# Side-chain choices in a minibinder against a DinB-like protein

How does a small helical protein grip a surface that mixes charges, amides and aromatic rings? Polar groups are already well served by water, so a binder must offer partners that repay the cost of displacing it, while also fitting against the nonpolar surfaces between them. That is the problem posed by this site on a DinB-like domain-containing protein from Bacillaceae.

Target sequence: MPTLAIQLENTIHTASQKIILLSNMDVKLTPAKWSKKEILGHLCDSGTVNHKRFVDILTSKESITINGYDQNSWVQAHNYQQSFSSNDILKLWEAINNQIIKLLDNVKNEQWHLTCKLENQNVVTLEWLVTDYIDHMNHHLNQIFTNSKN

Starting minibinder, 68 residues: DLPPEQQAEDLYQKFKKLLEEGKQDPEDLYDEFKYEMKKLRKLGPFDPKVEELAQEYVKKYKKLVDQQ

In silico complex, binder last:
């Protein structure tokens, strides 16, 4: 199996090639439903939050606690729907993840076992948390690609 | 570590509150809740009791979504 850094790199590259071909990124069917643009913006938020979590795990002498965040409030505050073009969000998403990929390339084998505590009190490794980051990304990428009726 | 039953209940109450707030699409919340139940099943080795618990909560939440 490829390393997590390689898996993330492949995910970003493949998804970016598909996203640039979409013409319905701005479509917002109801005020309560995220557009594809807002979903990609949420993936930027996820990248920002998780980048800090990964750095904190790697630089902390003690296991840290991971807290969730109010995802819809973040998307609203950023106003991805109206303040950004799709290309702006895509470039931001690529930049955040390229930073994460380079961070992960520097992770030493023993550091993958460093731990954190989730809000639900479960103790998980950095490896689990990075795997979860990629799984969450694919969950939302599937949402972006599922309704490509143009 | 919280027992899986408490983790599922906490997630259910969180998503019930989100549904009641009315700021997010109910079917989108259902998809996100299903994803969270899938994660719960992955926190440890396979356990048929956790699998059944997750399925019960997905059905329970679906009933709330259908009432919207």
């Amino acid at each position: 199996m490829p390393t997590l850094a390689i898996q993330l790199e492949n995910t970003i590259h493949t998804a970016s090639q598909k996203i640039i071909l979409l013409s319905n990124m701005d479509v917002k069917l109801t005020p309560a439903k995220w557009s594809k643009k807002e979903i990609l913006g949420h993936l930027c938020d996820s990248g920002t939050v998780n980048h800090k979590r990964f750095v904190d795990i790697l630089t902390s002498k003690e296991s840290i606690t991971i807290n969730g965040y109010d995802q819809n409030s973040w998307v609203q505050a950023h106003n991805y729907q109206q303040s950004f073009s799709s290309n702006d969000i895509l470039k931001l998403w690529e930049a955040i993840n390229n930073q994460i990929i380079k961070l992960l390339d520097n992770v030493k084998n023993e550091q993958w076992h460093l731990t954190c505590k989730l809000e639900n009190q479960n103790v998980v490794t950095l490896e689990w948390l990075v795997t979860d980051y990629i799984d969450h990304m694919n969950h939302h990428l599937n949402q972006i690609f599922t309704n490509s009726k143009n | 570590d919280l027992p899986p039953e408490q983790q599922a209940e906490d997630l259910y109450q969180k998503f019930k509150k989100l549904l009641e707030e009315g700021k997010q699409d109910p079917e989108d919340l259902y998809d996100e809740f299903k994803y969270e139940m899938k994660k719960l099943r992955k926190l440890g080795p396979f356990d048929p009791k956790v699998e059944e618990l997750a399925q019960e909560y997905v059905k329970k939440y679906k009933k709330l979504v259908d009432q919207q």

Every structure and every change in binding described here is a computed prediction, not a measurement. Each variant is made from the running best and compared with it, beginning with the starting design.

## 1. Y35N

Problem: Should Y35N, in the binder's second helix, be considered a gain-of-binding variant?

Solution: No, it is predicted to lose a great deal of binding. Y35 lies against target H136 and H139 and hydrogen-bonds to the H136 backbone. With asparagine, the binder cannot be placed reliably on the target. Presumably the short amide supplies neither the ring's surface nor its reach.

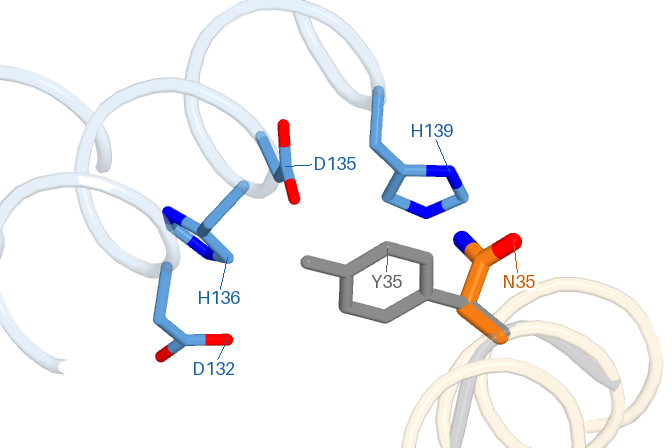
Y35N laid onto the earlier design's pose, with the old side chain gray, the new one orange, and target D132, D135, H136 and H139 blue. Each close-up shows one of several predicted models, with close polar atoms joined by dashes; a bond that most other predictions lack is treated as absent in the text.

## 2. D1S and K39R

Problem: Are D1S, at the binder's N-terminus, and K39R, in helix 2, harmful or helpful to the complex?

Solution: Helpful, by prediction, and this variant becomes the running best. S1 touches target Q121 as well as N122, which D1 already reaches. R39 keeps the lysine's salt bridge to target D132, though it loses contact with target W128 in this model. Arginine's broad guanidinium group may suit the carboxylate better, but neither edit can be credited alone.

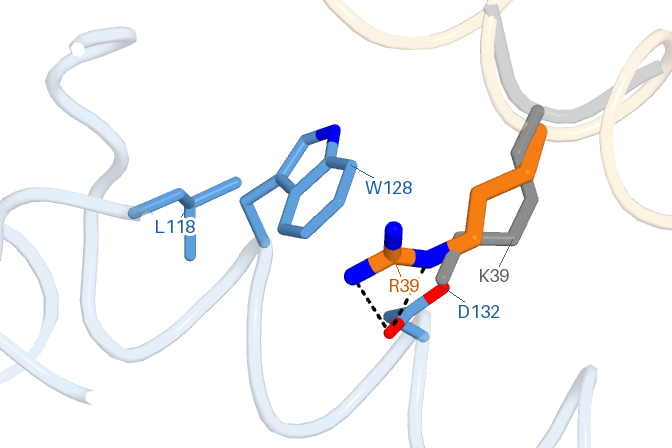
K39R with target L118, W128 and D132.

## 3. D31S

Problem: Would you keep or drop D31S, in helix 2?

Solution: Either way; predicted binding hardly shifts, and the running best stands. D31 only grazes target H139 and Q143, whereas serine hydrogen-bonds to Q143. Binder Y35 also gains a hydrogen bond to target D132. The new bonds bring no evident benefit, perhaps because they merely replace bonds to water.

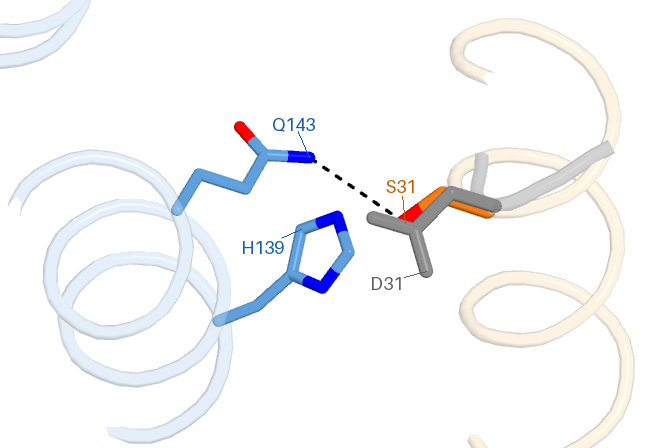
D31S with target H139 and Q143.

## 4. E32Q and R39P

Problem: Do E32Q and R39P, both in helix 2, make a gain-of-binding variant?

Solution: No, modelled binding falls sharply. E32 hydrogen-bonds to target H139 and Q143, while glutamine keeps only the bond to H139. Proline gives up the salt bridge to target D132, and binder K42 loses a backbone hydrogen bond to target W128. New contacts from binder L2 and Y35 do not compensate. Proline may also distort the helix, although this pair cannot divide the blame.

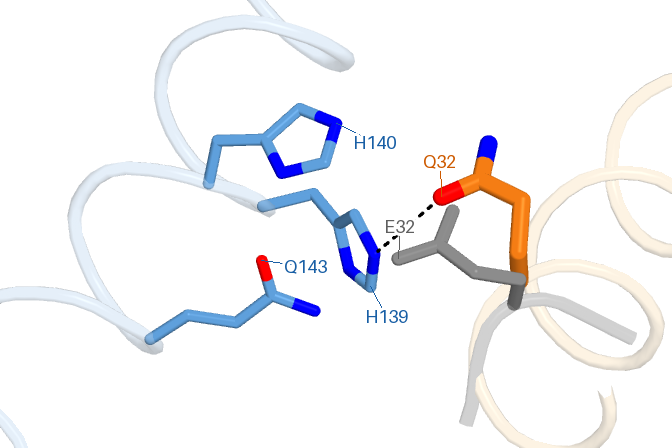
E32Q with target H139, H140 and Q143.

## 5. Q7Y

Problem: Does Q7Y, in helix 1, harm or help the complex?

Solution: Neither; it is computed to be roughly neutral, and Q7 stays. Tyrosine still rests against target N120 but loses glutamine's hydrogen bonds to target N120 and N122, and binder L43 loses touch with N122. Those bonds may be worth little overall, or the ring may make up for them.

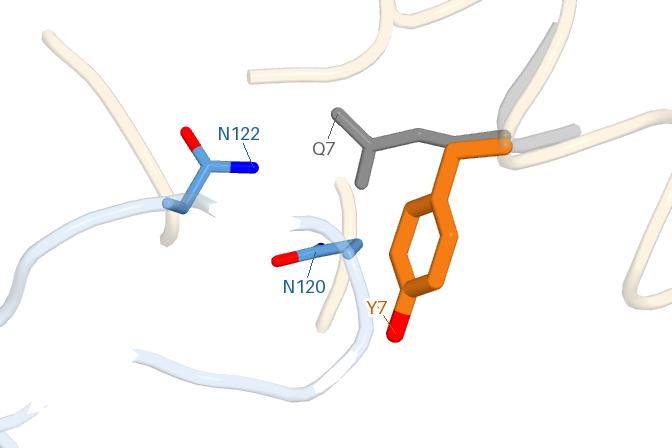
Q7Y with target N120 and N122.

## 6. Y35R

Problem: Would you keep the Y35R variant or drop it?

Solution: Drop it; predicted binding suffers badly. Arginine still lies against target H136 and H139, and it trades the hydrogen bond to the H136 backbone for one to the backbone of target D132, plus a salt bridge with that residue. These contacts look respectable and do not explain the loss. One possibility is that a rigid, neutral ring fits the histidines better than a flexible cation.

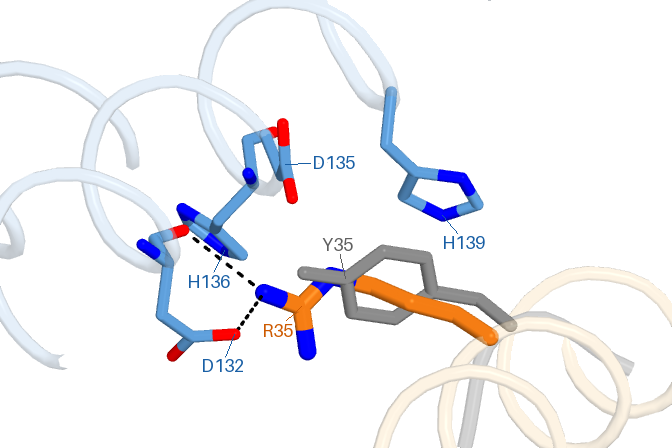
Y35R with target D132, D135, H136 and H139.

## 7. D25Q

Problem: Should D25Q, in the loop before helix 2, count as a gain of binding?

Solution: No, the predicted loss is large. D25 makes a backbone-to-backbone hydrogen bond with target A32 and sits against target K33. Glutamine loses both contacts and only brushes target T30. A side-chain edit can thus cost a backbone bond, possibly because the short, charged aspartate helps position the loop.

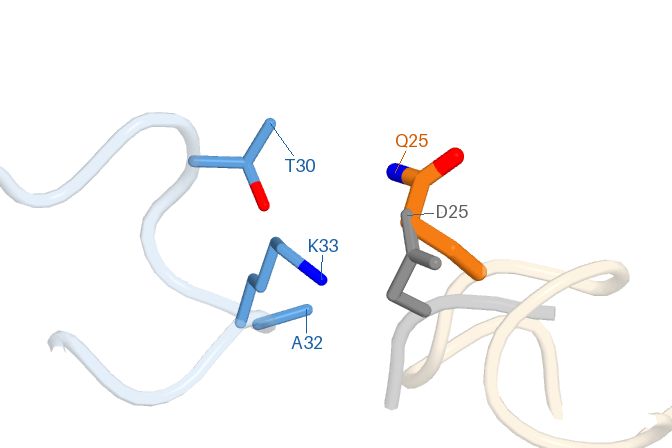
D25Q with target T30, A32 and K33.

## 8. Q7F and E32N

Problem: Is Q7F together with E32N harmful or helpful?

Solution: Harmful, according to the prediction. F7 stays against target N120 but lacks the hydrogen bonds of Q7. N32 still bonds to target H139 and Q143, yet no longer packs against H139, while binder Y35 gains a bond to target D132. Since an aromatic at position 7 is tolerated in variant 5, suspicion falls on the shorter, uncharged N32, though that edit is not isolated.

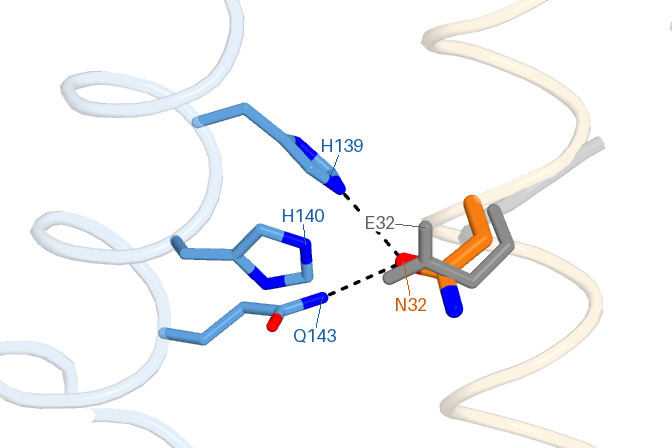
E32N with target H139, H140 and Q143.

## 9. D25L and L43E

Problem: Would you keep or drop a variant pairing D25L with L43E, at the end of helix 2?

Solution: Drop it; binding is expected to suffer greatly. No dependable bound arrangement emerges, so there are no new contacts to read. One edit removes the aspartate beside target A32 and K33, and the other puts a charge where leucine meets target N122 and W128. Either could be responsible.

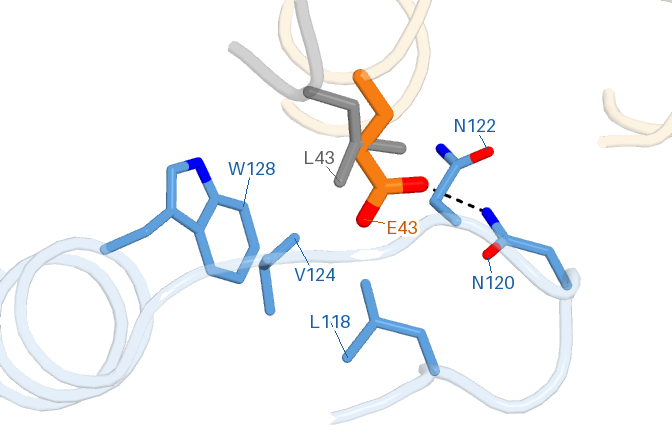
L43E with target L118, N120, N122, V124 and W128.

## 10. G44F

Problem: Is G44F, in the loop after helix 2, a gain-of-binding variant?

Solution: Yes, it gains predicted binding and becomes the running best, carrying S1 and R39 along. Glycine has no consistent contact with the target, and phenylalanine only skims target N122, which hardly explains the gain. However, binder K42 acquires a salt bridge with target D132. Replacing a flexible glycine may steady the end of the helix and so help its neighbours.

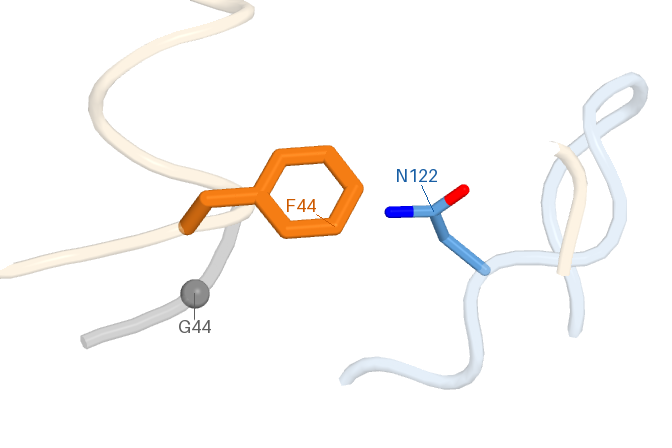
G44F with target N122.

## 11. E32L

Problem: Is E32L harmful or helpful to the complex?

Solution: Very harmful, in the model. Leucine cannot make glutamate's hydrogen bonds to target H139 and Q143, and it scarcely reaches H139. Elsewhere, binder Y35 loses its bond to the target H136 backbone, Q7 its bond to target N120, and S1 its contact with target Q121. This spread suggests that E32 helps seat the whole binder.

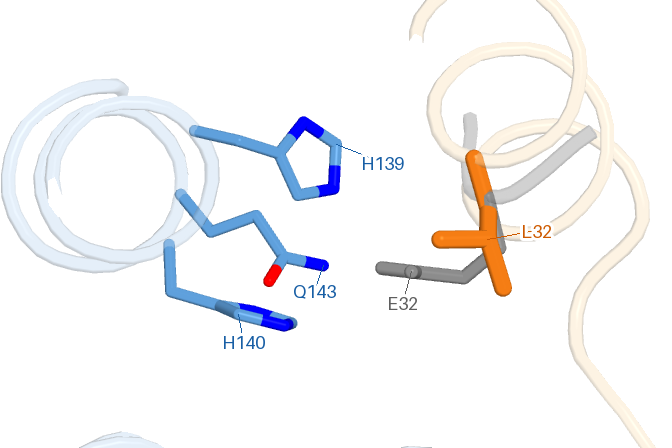
E32L with target H139, H140 and Q143.

## 12. D28Y and K42M

Problem: Would you keep or drop D28Y with K42M, both in helix 2?

Solution: Drop them; computed binding is far weaker. D28 exchanges its salt bridge with target K33 for a tyrosine against target W34. M42 keeps the backbone hydrogen bond to target W128 and leans on target W128 and D135, but loses the lysine's salt bridges to target D132 and D135. Packing seems a poor substitute for charge pairing at one or both positions.

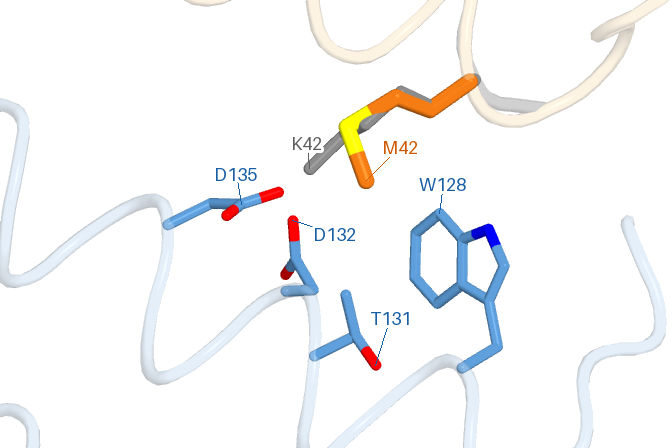
K42M with target W128, T131, D132 and D135.

## 13. Q24L and Y35A

Problem: Should the loop edit Q24L, combined with Y35A, be considered a gain of binding?

Solution: No, a heavy loss is predicted. Position 24 only grazes target A32 and N72 with either side chain. Alanine at 35 still touches target H139, but forfeits the packing against target H136 and the hydrogen bonds to its backbone and to target D132. Y35A is the likelier cause, in line with the other replacements of this tyrosine.

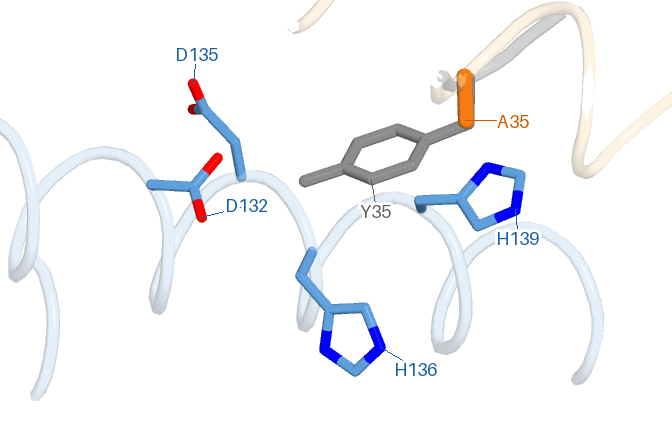
Y35A with target D132, D135, H136 and H139.

## 14. S1H and R39F

Problem: Do S1H and R39F harm or help the complex?

Solution: They are predicted to harm it. H1 touches target Q121 and N122 just as serine does. F39 adds target L118 to arginine's packing partners, target W128 and D132, but cannot form the salt bridge. Placing a nonpolar ring against that carboxylate is the plausible cost, though an effect of H1 is not excluded.

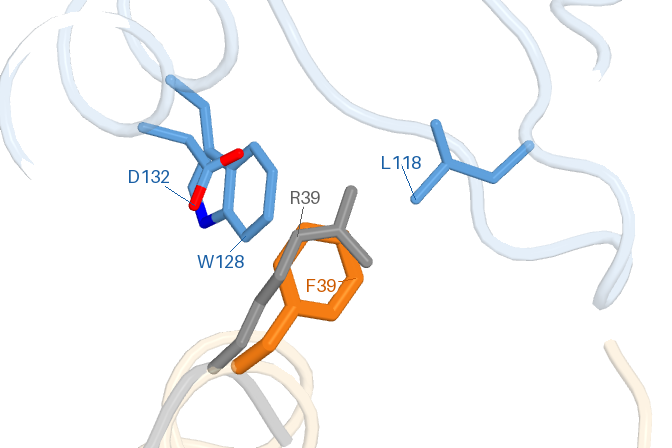
R39F with target L118, W128 and D132.

## 15. L2Y and D25E

Problem: Would you keep or drop L2Y, near the N-terminus, together with D25E?

Solution: Drop the pair; modelled binding suffers. Y2 retains the backbone hydrogen bond with target N120 and adds packing against target N120 and Q121. E25, however, holds no lasting contact, whereas D25 in the running best bonds to target A32 and forms a salt bridge with target K33. The charge is unchanged, so side-chain length probably matters here, although two edits are in play.

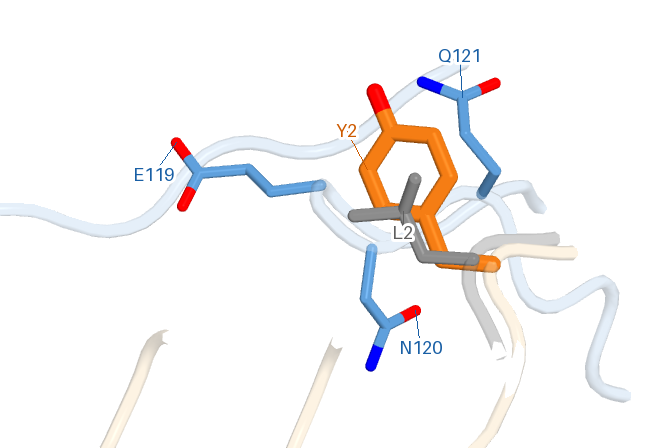
L2Y with target E119, N120 and Q121.

## 16. L43F

Problem: Does L43F qualify as a gain-of-binding variant?

Solution: No, its predicted effect is about neutral, and L43 stays. Phenylalanine reaches target L118 and V124 in addition to N122 and W128. Binder S1 gains a hydrogen bond to target N122, but R39 loses contact with target W128, and K42 swaps its backbone bond to that tryptophan for packing. The gains and losses may cancel.

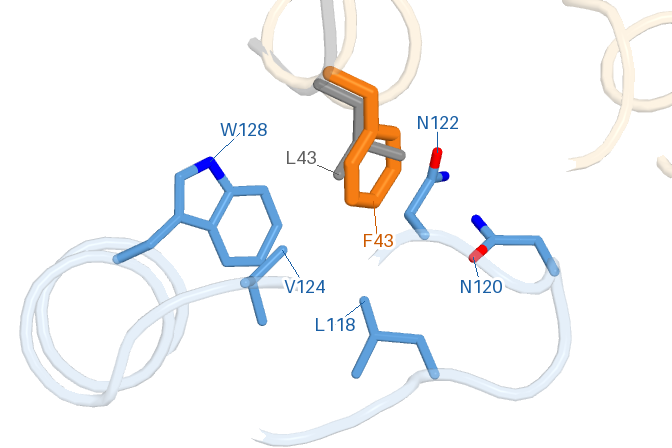
L43F with target L118, N120, N122, V124 and W128.

## 17. E32Q

Problem: Is E32Q on its own harmful or helpful?

Solution: Harmful, by computation. Glutamine is nearly the same shape as glutamate, yet here it loses the hydrogen bonds to target H139 and Q143 and keeps only a glancing contact with H139. That points to the carboxylate itself, a charged and strong hydrogen-bond acceptor, as the useful feature.

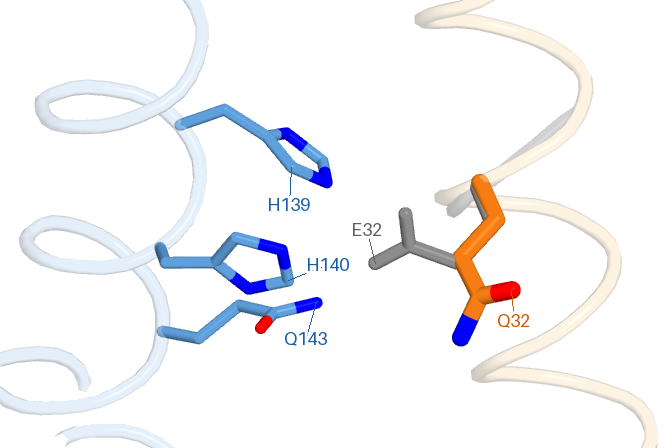
E32Q with target H139, H140 and Q143.

## 18. E32Y

Problem: Would you keep the E32Y variant or drop it?

Solution: Drop it; binding is expected to weaken. Tyrosine rests against target H139 but makes neither of glutamate's hydrogen bonds, and binder Y35 loses its bond to the target H136 backbone. A ring against the histidine apparently cannot replace the carboxylate.

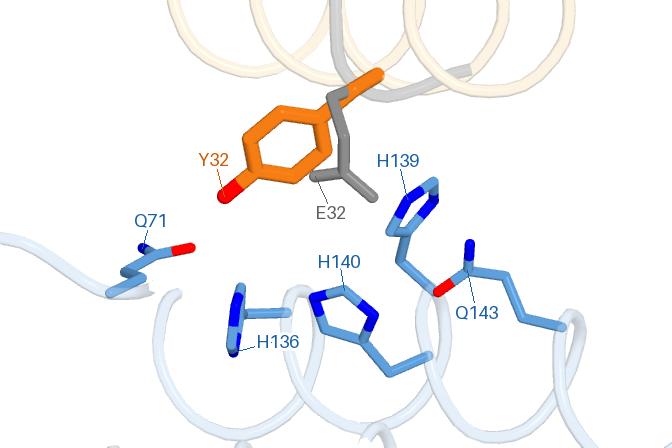
E32Y with target Q71, H136, H139, H140 and Q143.

## What this target wants from a binder

The overall best is variant 10, which carries D1S, K39R and G44F. It is predicted to bind far better than the starting design, and its interface is modelled with confidence.

Final sequence: SLPPEQQAEDLYQKFKKLLEEGKQDPEDLYDEFKYEMKRLRKLFPFDPKVEELAQEYVKKYKKLVDQQ

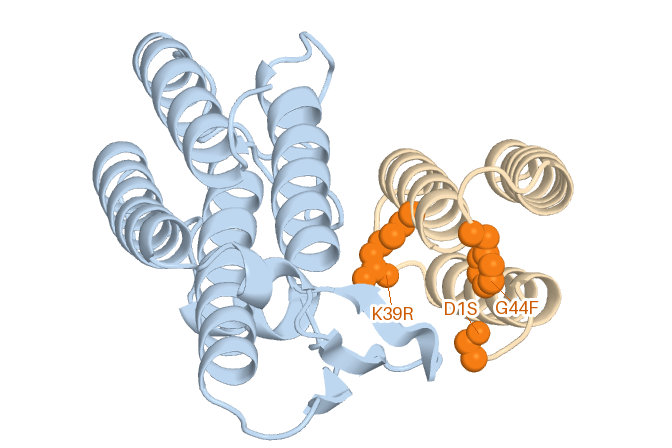
The final complex, with the target pale blue, the binder pale orange, and the side chains that differ from the start as orange spheres.

The predictions favor an interface carried by binder helix 2, with a glutamate at 32 to hydrogen-bond to target H139 and Q143, and a tyrosine at 35 to lie across target H136 and H139. In the preceding loop they favor aspartate at 25, whose backbone pairs with target A32. Every variant that replaces one of these three residues fares worse, even when the substitute is chemically close.

Around this core, the predictions favor complementary charges: binder D28 opposite target K33, R39 opposite target D132, and K42 opposite target D132 and D135. The evidence for each comes from paired edits and is therefore less certain. Phenylalanine is preferred to glycine at binder position 44, probably for an indirect reason, while positions 7, 31 and 43 accept tyrosine, serine and phenylalanine, respectively, with little predicted change.

The predictions argue against proline within helix 2, against trading salt bridges for nonpolar packing, and against assuming that an added contact means tighter binding.